# Reading a nanobody interface with a Treponema DUF3887 protein

The starting design was a 119-residue nanobody (VHH) that lay across helices and strands of its target, a DUF3887 domain-containing protein from Treponema, or possibly one domain of it. All structures and effects on binding described here were computed by a predictive model rather than measured.

Target sequence: MKPLKIFFLFVSFVLLWSCKPKETSETFHIPFLKEKAEEIIFMINDKDWEGIRNLSTEEFKKNLDEEFINVNTKIFFEPAGKYLYTKEAYFLETKDKNSGEVIGVVIVKVGYENKTLCYTFNFAKDTKLIGFFLK

Starting nanobody: EVQLVESGGGLVQPGRSLTLSCAASGFTSPYRIDGWYRQAPGKQRELVAAIAGSNIYYADSVKGRFTISRDNAKNSIYLQMNSLRPEDTALYYCARYNFTGPGQAKRYWGQGTQVTVSS

Structure prediction before any mutation:
């Protein structure tokens, strides 16, 4: 009786420890969003800002203006140098506190000649780019 | 309610120094890009220096002479301007991109502080 309960609790603890959370979503096709994020990184590297606007919400099209591009270029992209490779990509799902809309978040670490940049891309349910920032 | 207020401008002789300050209030997000811009009469506003975390940018015309810094405890941004030249004469603006939500990076401007470098 007592030995079986202790054994059951031990087995349950081991199973919980072994069950790591995976990237899952009922709303988003995760591989598609990760591929889209990498495509956007190539557009950034090629300075194809109009291509990025075409993938974006109407609001972000407006926000992706000349000064936004200039500031991010000067502080992040220009010092980073030449693109080398994509290191890692992560997905998480969240809700916008203001609208309640479900947001697909793709975080991508990208290796450049002089530094690693960490991109955060936010996607709407319809897979349009809401925006991005770097850390 | 959010506000950026510059101070520390003035009239100085060439070769002298000034420190500009920018007091920030009403901002809630730690994710931001802070910058100093300047606009000379008849010219476009230009980015002079920017800071985001440990990443810093200086325009070539000021590199080695100007230093941008932040004091997060005082919520203040500084521009130390050394070896001032007549060409540095401009209205200097503090600016912030503040990331308040997914994709919402709002740009905020101060009213500016005048720096005049003249004999």
């Amino acid at each position: 009786m007592k030995p079986l309960k202790i054994f059951f609790l031990f087995v349950s603890f081991v199973l919980l420890w072994s069950c790591k959370p995976k990237e899952t979503s009922e709303t988003f096709h995760i591989p598609f969003l990760k591929e889209k994020a990498e495509e956007i990184i190539f557009m950034i590297n090629d300075k194809d800002w109009e291509g990025i606007r075409n993938l974006s919400t109407e609001e972000f099209k407006k926000n992706l203006d000349e000064e936004f591009i200039n500031v991010n270029t000067k502080i992040f992209f220009e010092p980073a140098g030449k693109y080398l490779y994509t290191k890692e990509a992560y997905f998480l799902e969240t809700k916008d506190k203001n609208s309640g809309e479900v947001i697909g978040v793709v975080i991508v670490k990208v290796g450049y000649e002089n530094k690693t940049l960490c991109y955060t891309f936010n996607f709407a349910k319809d897979t349009k780019l809401i925006g991005f920032f770097l850390k | 309610e959010v506000q950026l207020v510059e101070s520390g401008g003035g009239l100085v002789q060439p070769g002298r120094s000034l420190t500009l300050s920018c007091a920030a209030s009403g901002f809630t997000s730690p994710y931001r890009i802070d910058g100093w811009y300047r606009q000379a009469p008849g010219k476009q506003r230009e980015l002079v220096a920017a800071i985001a975390g440990s990443n810093i940018y200086y325009a070539d015309s000021v590199k080695g002479r100007f230093t941008i810094s932040r004091d997060n405890a005082k919520n203040s941004i500084y521009l130390q301007m050394n070896s001032l030249r007549p060409e540095d004469t401009a209205l200097y603006y503090c600016a912030r991109y503040n990331f308040t939500g997914p994709g919402q990076a709002k740009r905020y401007w101060g009213q500016g502080t005048q720096v005049t470098v003249s004999s």

Residues are numbered sequentially along each chain, without an antibody scheme. On the helical side, the binder's Ile33, Tyr37, Leu47, Tyr97 and Arg107 gathered around target Asp65, Glu67, Phe68 and Val71. In CDR2, Asn55 and Tyr57 covered target Lys74, Ile75 and Phe76, with Asn55 also hydrogen-bonded to target Lys115. On the strand side, binder Tyr31 met target Lys135, binder Phe99 met target Phe133, and binder Pro102 rested on target Asp96 and Ile103.

Each step was compared with the parent, meaning the best design up to that point.

## 1. p.Ala52Leu and p.Pro102Arg

Together, p.Ala52Leu and p.Pro102Arg left computed binding about level, so the parent was kept. Leucine sat more fully against target Ile75 and Phe76 than alanine had. Arginine traded proline's packing for salt bridges to target Asp96 and Glu101, a backbone hydrogen bond to Asn122 and contact with Ile130. The cost of desolvating and ordering arginine may have offset these additions.

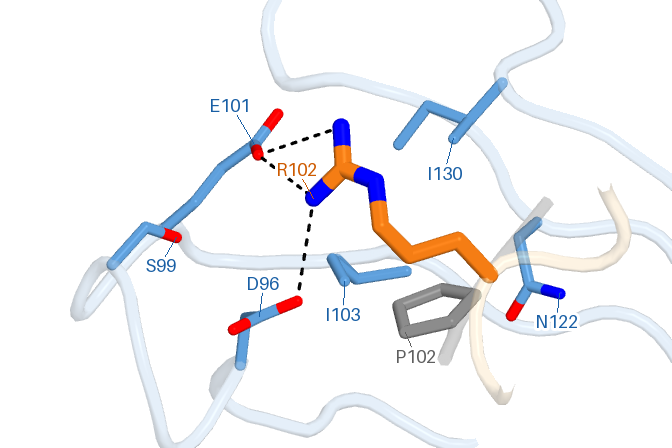
The p.Pro102Arg site near target Asp96, Glu101, Asn122 and Ile130, with the old side chain gray, the new one orange and target residues blue. Throughout, dashed lines are the polar contacts of just the one model drawn; the text goes by what most predictions agree on, which may be fewer bonds.

## 2. p.Ile56Val and p.Tyr57Thr

The variant with p.Ile56Val and p.Tyr57Thr scored far below the parent. Binder position 56 only grazed target Ile75 either way. Threonine kept tyrosine's contact with target Lys74, hydrogen-bonded to its backbone and reached Ile75, while binder Arg107 stopped packing against target Glu67. These contacts did not readily explain so large a drop.

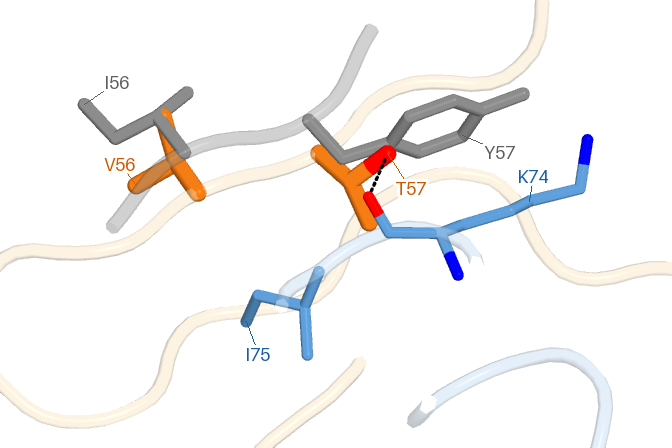
The p.Tyr57Thr and p.Ile56Val sites beside target Lys74 and Ile75.

## 3. p.Tyr57Phe and p.Tyr97Arg

Combining p.Tyr57Phe with p.Tyr97Arg was predicted to weaken binding greatly. Phenylalanine preserved the contact with target Lys74. Arginine formed salt bridges to target Asp65 and Glu67, but gave up tyrosine's contact with Val71 and its hydrogen bond to the Phe68 backbone. Charge pairing was perhaps a poor substitute for a ring on this partly hydrophobic surface.

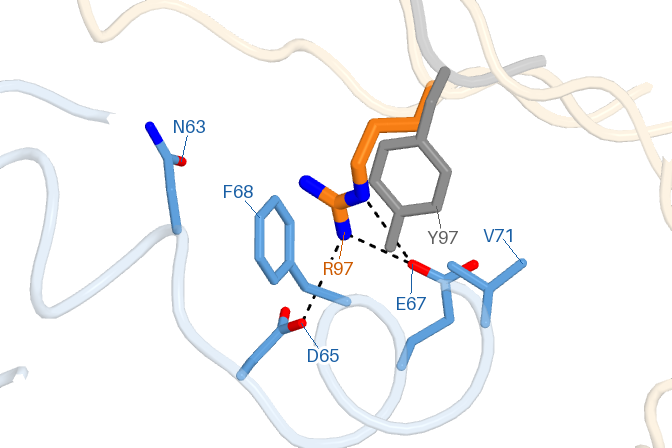
The p.Tyr97Arg site with target Asp65, Glu67, Phe68 and Val71.

## 4. p.Ala50Arg and p.Pro102Asn

With p.Ala50Arg and p.Pro102Asn, computed binding went down sharply. In the parent, the alanine had just brushed target Ile75, and the proline had lain against target Asp96 and Ile103. The variant could not be placed reliably, so its contacts were unknown, and crowding by the long arginine remained only a guess.

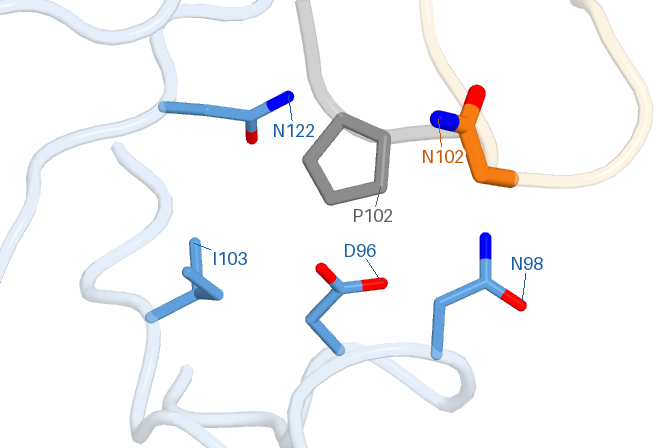
The p.Pro102Asn variant overlaid on the parent's pose, near target Asp96, Ile103 and Asn122.

## 5. p.Ile33Met and p.Tyr57Trp

The pair p.Ile33Met and p.Tyr57Trp scored about the same as the parent and was not carried forward. Methionine extended isoleucine's contact with target Val71 to Phe68 and Asn72, and tryptophan covered target Ile75 as well as Lys74. Binder Tyr97, however, lost target Val71. The changes seemed tolerated, but wider contact brought no net gain.

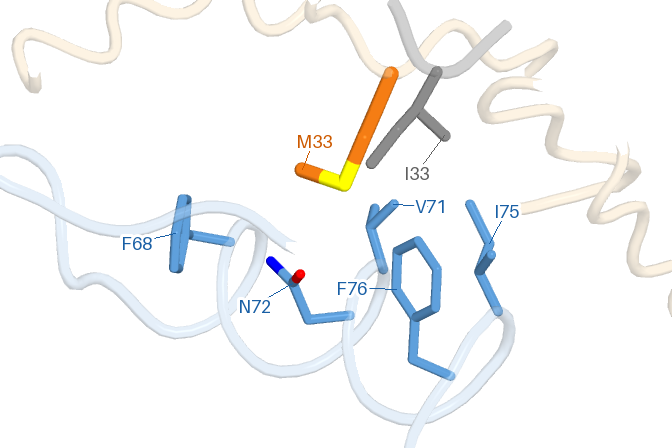
The p.Ile33Met site among target Phe68, Val71 and Asn72.

## 6. p.Ile33Thr and p.Tyr57Asn

A design carrying p.Ile33Thr and p.Tyr57Asn was predicted to bind far worse. Its placement was too uncertain to assign contacts. Both mutations put small polar groups where the parent had leaned on target Val71 and Lys74, so loss of nonpolar surface was a plausible cause.

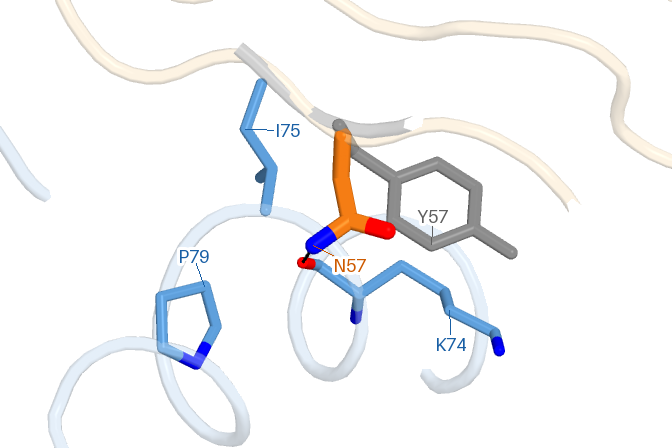
The p.Tyr57Asn site with target Lys74, Ile75 and Pro79.

## 7. p.Tyr57Asp and p.Phe99Ser

After p.Tyr57Asp and p.Phe99Ser, computed binding went down steeply, and no dependable pose emerged. The binder had lost the rings that lay against target Lys74 and Phe133, which may have loosened its hold on helix and strand at once.

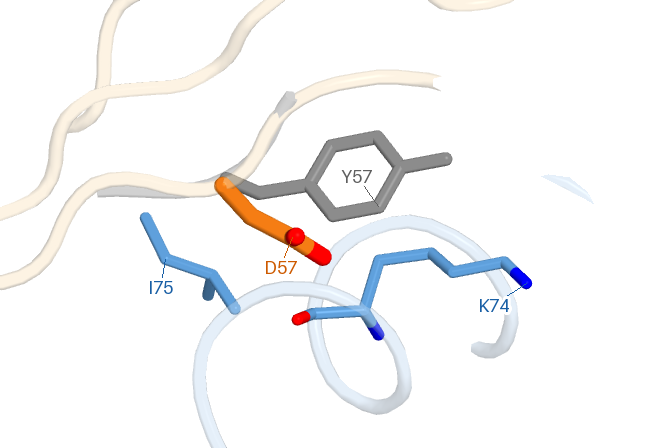
The p.Tyr57Asp variant superimposed on the parent's pose, beside target Lys74 and Ile75.

## 8. p.Phe99Tyr and p.Ala105Tyr

The mutations p.Phe99Tyr and p.Ala105Tyr were predicted to strengthen binding, and this variant became the parent. Binder position 99 stayed on target Phe133. Where alanine had scarcely reached target Phe68, binder Tyr105 contacted target Phe60, Ile130, Gly131 and Phe132, with hydrogen bonds to Asn122 and the Phe132 backbone. A ring with a polar tip probably suited this mixed surface, although neither mutation was tested alone.

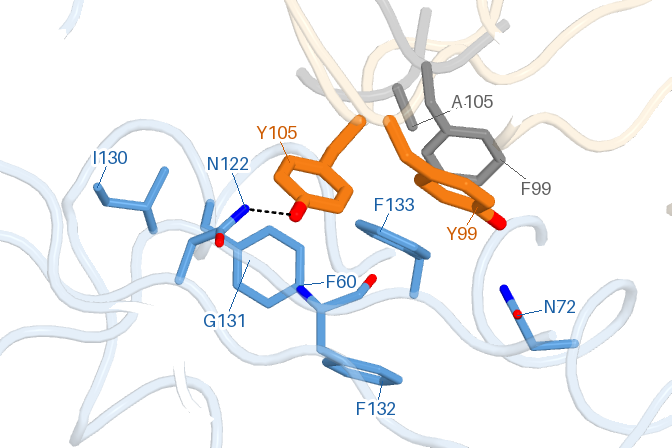
The p.Ala105Tyr and p.Phe99Tyr sites with target Phe60, Asn122, Phe132 and Phe133.

## 9. p.Tyr31Phe and p.Tyr99Arg

Introducing p.Tyr31Phe and p.Tyr99Arg gave a design that scored far below its parent. Binder position 31, which had touched both target Phe133 and Lys135, kept only the lysine. Arginine still lay against target Phe133, but may have matched that ring less well than an aromatic partner. Elsewhere, binder Gln104 gained target Glu59, while binder Leu47 lost target Val71.

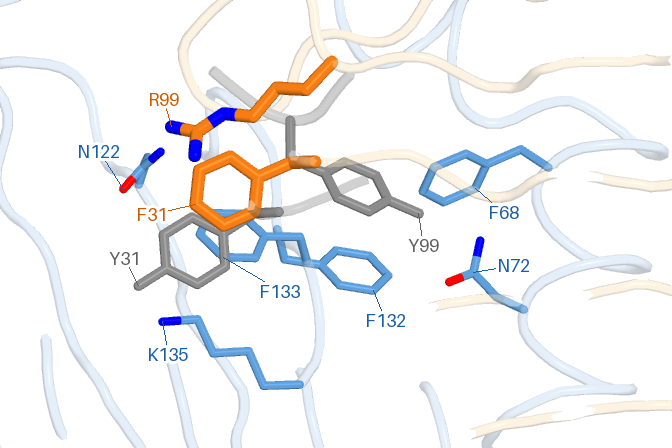
The p.Tyr99Arg and p.Tyr31Phe sites near target Phe68, Phe133 and Lys135.

## 10. p.Gly101Pro and p.Pro102Leu

With p.Gly101Pro and p.Pro102Leu, computed binding went up, and both were carried forward. Neither position had held a steady contact in the parent. Leucine now nestled against target Ile103, Asn122 and Ile130, its backbone hydrogen-bonded to Asn122. Binder Gly103 also paired backbone to backbone with target Phe132, although binder Tyr97 and Tyr105 lost some packing. The new proline hardly met the target, so it may have shaped the loop while leucine supplied hydrophobic contact.

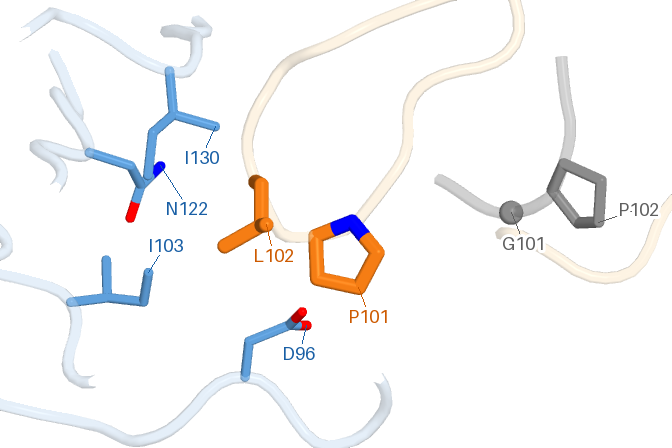
The p.Pro102Leu and p.Gly101Pro sites near target Ile103, Asn122 and Ile130, with the old binder overlaid on the new pose.

## 11. p.Tyr99Leu and p.Leu102His

The variant bearing p.Tyr99Leu and p.Leu102His was predicted to bind worse. Binder position 99 kept target Phe133 but lost Phe68. Histidine hydrogen-bonded to target Asp96 in place of leucine's contacts with Ile103, Asn122 and Ile130, and binder Gly103 lost its backbone pairing. The new polar bond apparently did not repay those losses.

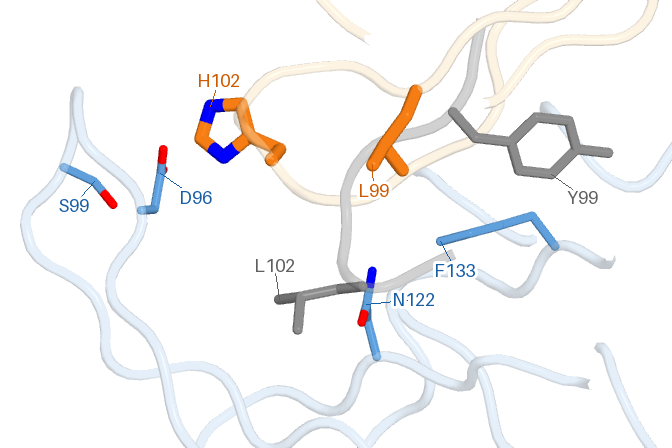
The p.Leu102His and p.Tyr99Leu sites near target Asp96, Asn122 and Phe133, with the old binder superimposed on the new pose.

## 12. p.Tyr31Val and p.Arg107Leu

The combination of p.Tyr31Val and p.Arg107Leu scored above the parent and replaced it. Valine maintained tyrosine's contact with target Phe133. Leucine exchanged arginine's salt bridge to target Asp65 for packing against Glu67. Binder Tyr97 gained a hydrogen bond to that glutamate, and binder Ile33 reached target Ile75, while framework Tyr37 and Leu47 lost contacts. Exposed salt bridges often contribute little, so this one may have been cheap to trade.

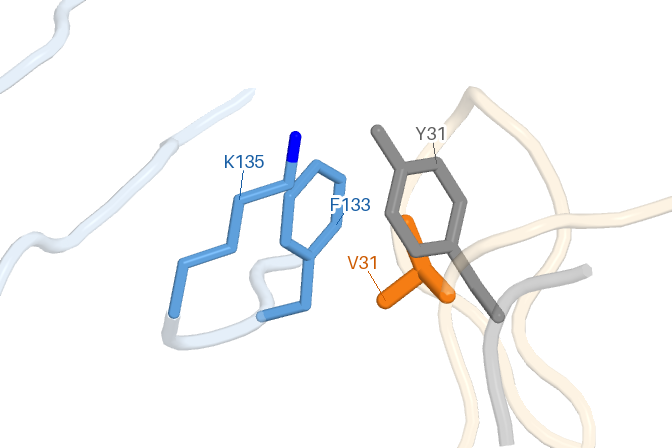
The p.Tyr31Val site beside target Phe133 and Lys135.

## 13. p.Asn55Tyr and p.Tyr105Met

Pairing p.Asn55Tyr with p.Tyr105Met was predicted to weaken binding. Binder Tyr55 spread to target Leu117 and Lys135 and bonded to the Thr116 backbone, but lacked asparagine's hydrogen bond to Lys115. In the parent, binder Tyr105 now sat against target Asn63, Asp65 and Phe68. Methionine moved toward target Glu67 and Val71 and lost tyrosine's hydrogen bond to Asp65. The lost polar bonds may have outweighed the added packing.

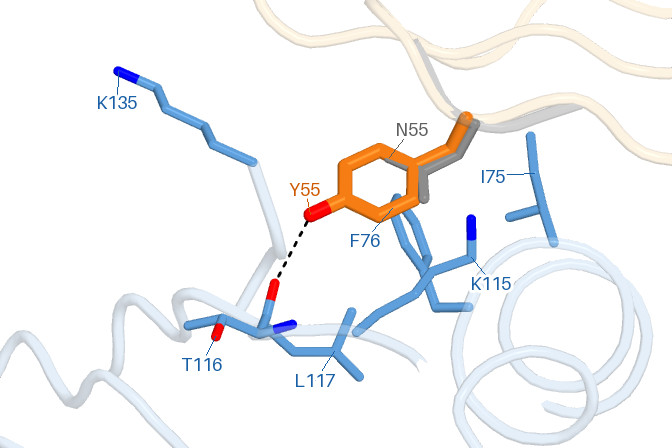
The p.Asn55Tyr site among target Ile75, Phe76, Lys115, Thr116 and Leu117.

## 14. p.Tyr97Asn and p.Gln104Asn

Following p.Tyr97Asn and p.Gln104Asn, computed binding went down. The tyrosine had engaged target Glu67 and Val71, and the glutamine had engaged target Glu59 and the Ile130 backbone. Both asparagines made only glancing contact, suggesting that they were too short. The binder's backbone hydrogen bonds to target Asn122 and Phe132 also disappeared.

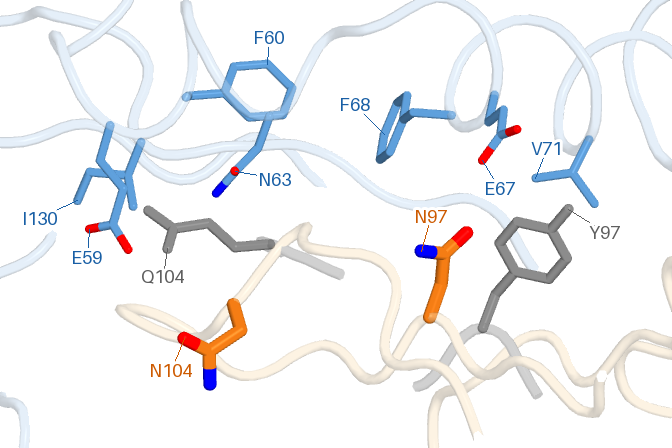
The p.Gln104Asn and p.Tyr97Asn sites with target Glu59, Glu67, Val71 and Ile130.

## 15. p.Gly103Ala and p.Tyr105Leu

The design with p.Gly103Ala and p.Tyr105Leu scored below the parent, and the nanobody shifted on the target. Alanine lost glycine's backbone pairing with target Phe132, perhaps because the loop had little room for a methyl group. Leucine kept the backbone bond to target Asn63 and contact with Phe68, but had no hydroxyl to offer Asp65.

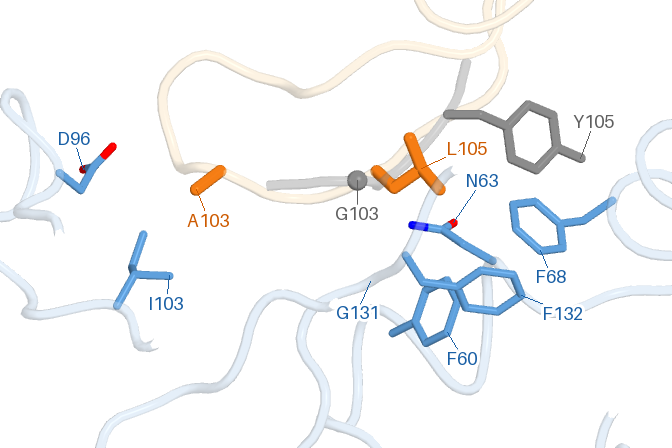
The p.Tyr105Leu and p.Gly103Ala sites near target Asn63, Phe68, Ile103 and Phe132.

## 16. p.Tyr97Arg and p.Leu102Tyr

With p.Tyr97Arg and p.Leu102Tyr, the nanobody was predicted to bind far worse. Arginine stayed on target Val71 and replaced the hydrogen bond to Glu67 with a salt bridge. Binder Tyr102 reached target Lys95 and Asp96 but left Ile130, and the backbone pairing with Phe132 broke. As in step 3, added charge pairing did not appear to compensate, and the bulkier residue at binder position 102 may also have disturbed the loop.

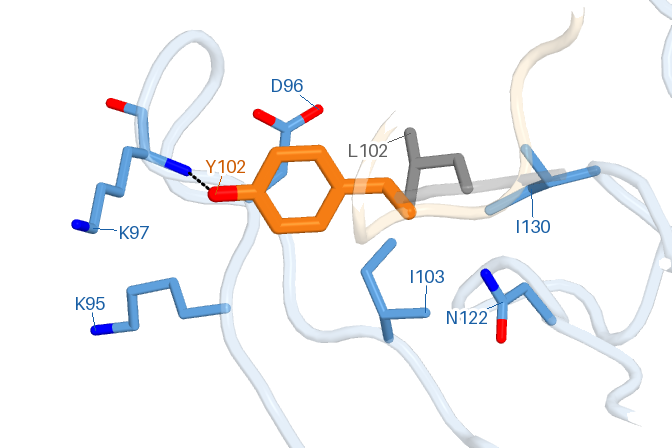
The p.Leu102Tyr site with target Lys95, Asp96, Ile103 and Ile130.

## 17. p.Leu102Pro and p.Gln104Leu

The mutations p.Leu102Pro and p.Gln104Leu were predicted to weaken binding. Proline retained the old leucine's partners and added target Asp96. Binder Leu104 touched target Glu59, Phe60 and Asn63, but lost glutamine's hydrogen bond to the Ile130 backbone. Binder Tyr97 and Tyr99 also lost bonds to target Glu67 and Asn72, though the former gained one to the Phe68 backbone. The cost may therefore have been spread across the loop.

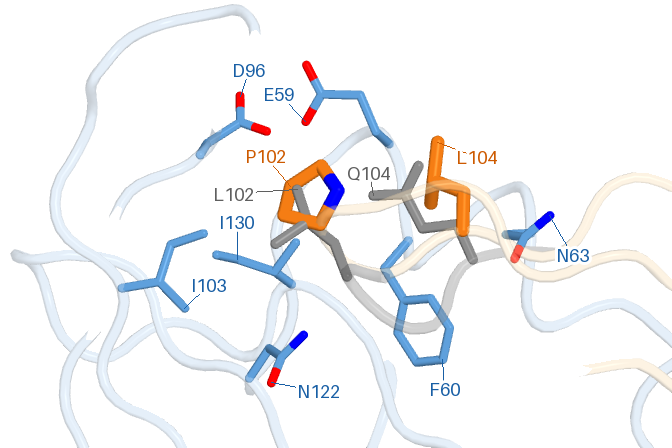
The p.Leu102Pro and p.Gln104Leu sites with target Glu59, Phe60, Asp96 and Ile130.

## The resulting design

The best design came from step 12 and was predicted to bind far better than the start, with a confidently modelled interface. It carried p.Tyr31Val, p.Phe99Tyr, p.Gly101Pro, p.Pro102Leu, p.Ala105Tyr and p.Arg107Leu.

Final nanobody: EVQLVESGGGLVQPGRSLTLSCAASGFTSPVRIDGWYRQAPGKQRELVAAIAGSNIYYADSVKGRFTISRDNAKNSIYLQMNSLRPEDTALYYCARYNYTPLGQYKLYWGQGTQVTVSS

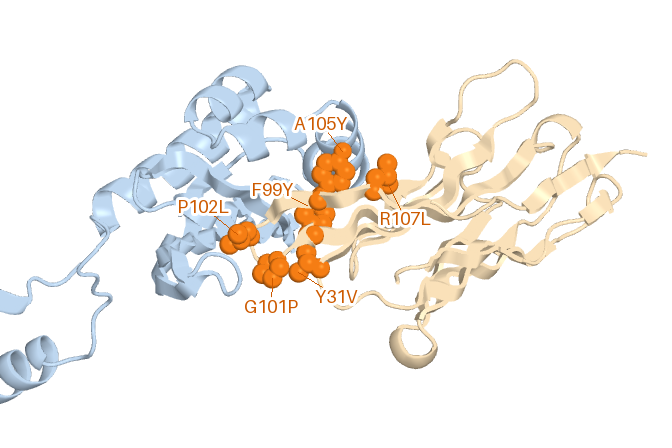
The whole final complex, with the target pale blue, the binder pale orange and side chains that differ from the start as orange spheres.

## What this target wants from a binder

Because mutations came in pairs, preferences at single positions are inferences. The predictions favored a CDR3 that bridged the target's helices and strands, with tyrosines supplying both packing and hydrogen bonds. Binder Tyr97 served target Glu67 and Val71, binder Tyr99 served target Phe68, Asn72 and Phe133, and binder Tyr105 served target Asn63, Asp65 and Phe68.

Along the strands, they favored binder Pro101 followed by Leu102, which covered target Ile103 and Ile130. Next came Gly103 for backbone pairing with target Phe132, and Gln104, long and polar enough to bond to the target backbone. Around this core, the favored binder had aliphatic residues at positions 31, 33 and 107, an asparagine at 55 bonded to target Lys115, and an aromatic ring at 57 over target Lys74 and Ile75.

The predictions disfavored binders with small polar residues at 57, nonaromatic residues at 97, 99 or 105, or changes that broke the backbone pairing at 103. Extra salt bridges to the target's acidic residues brought no predicted gain, so trading well-seated rings for them was the exchange to avoid.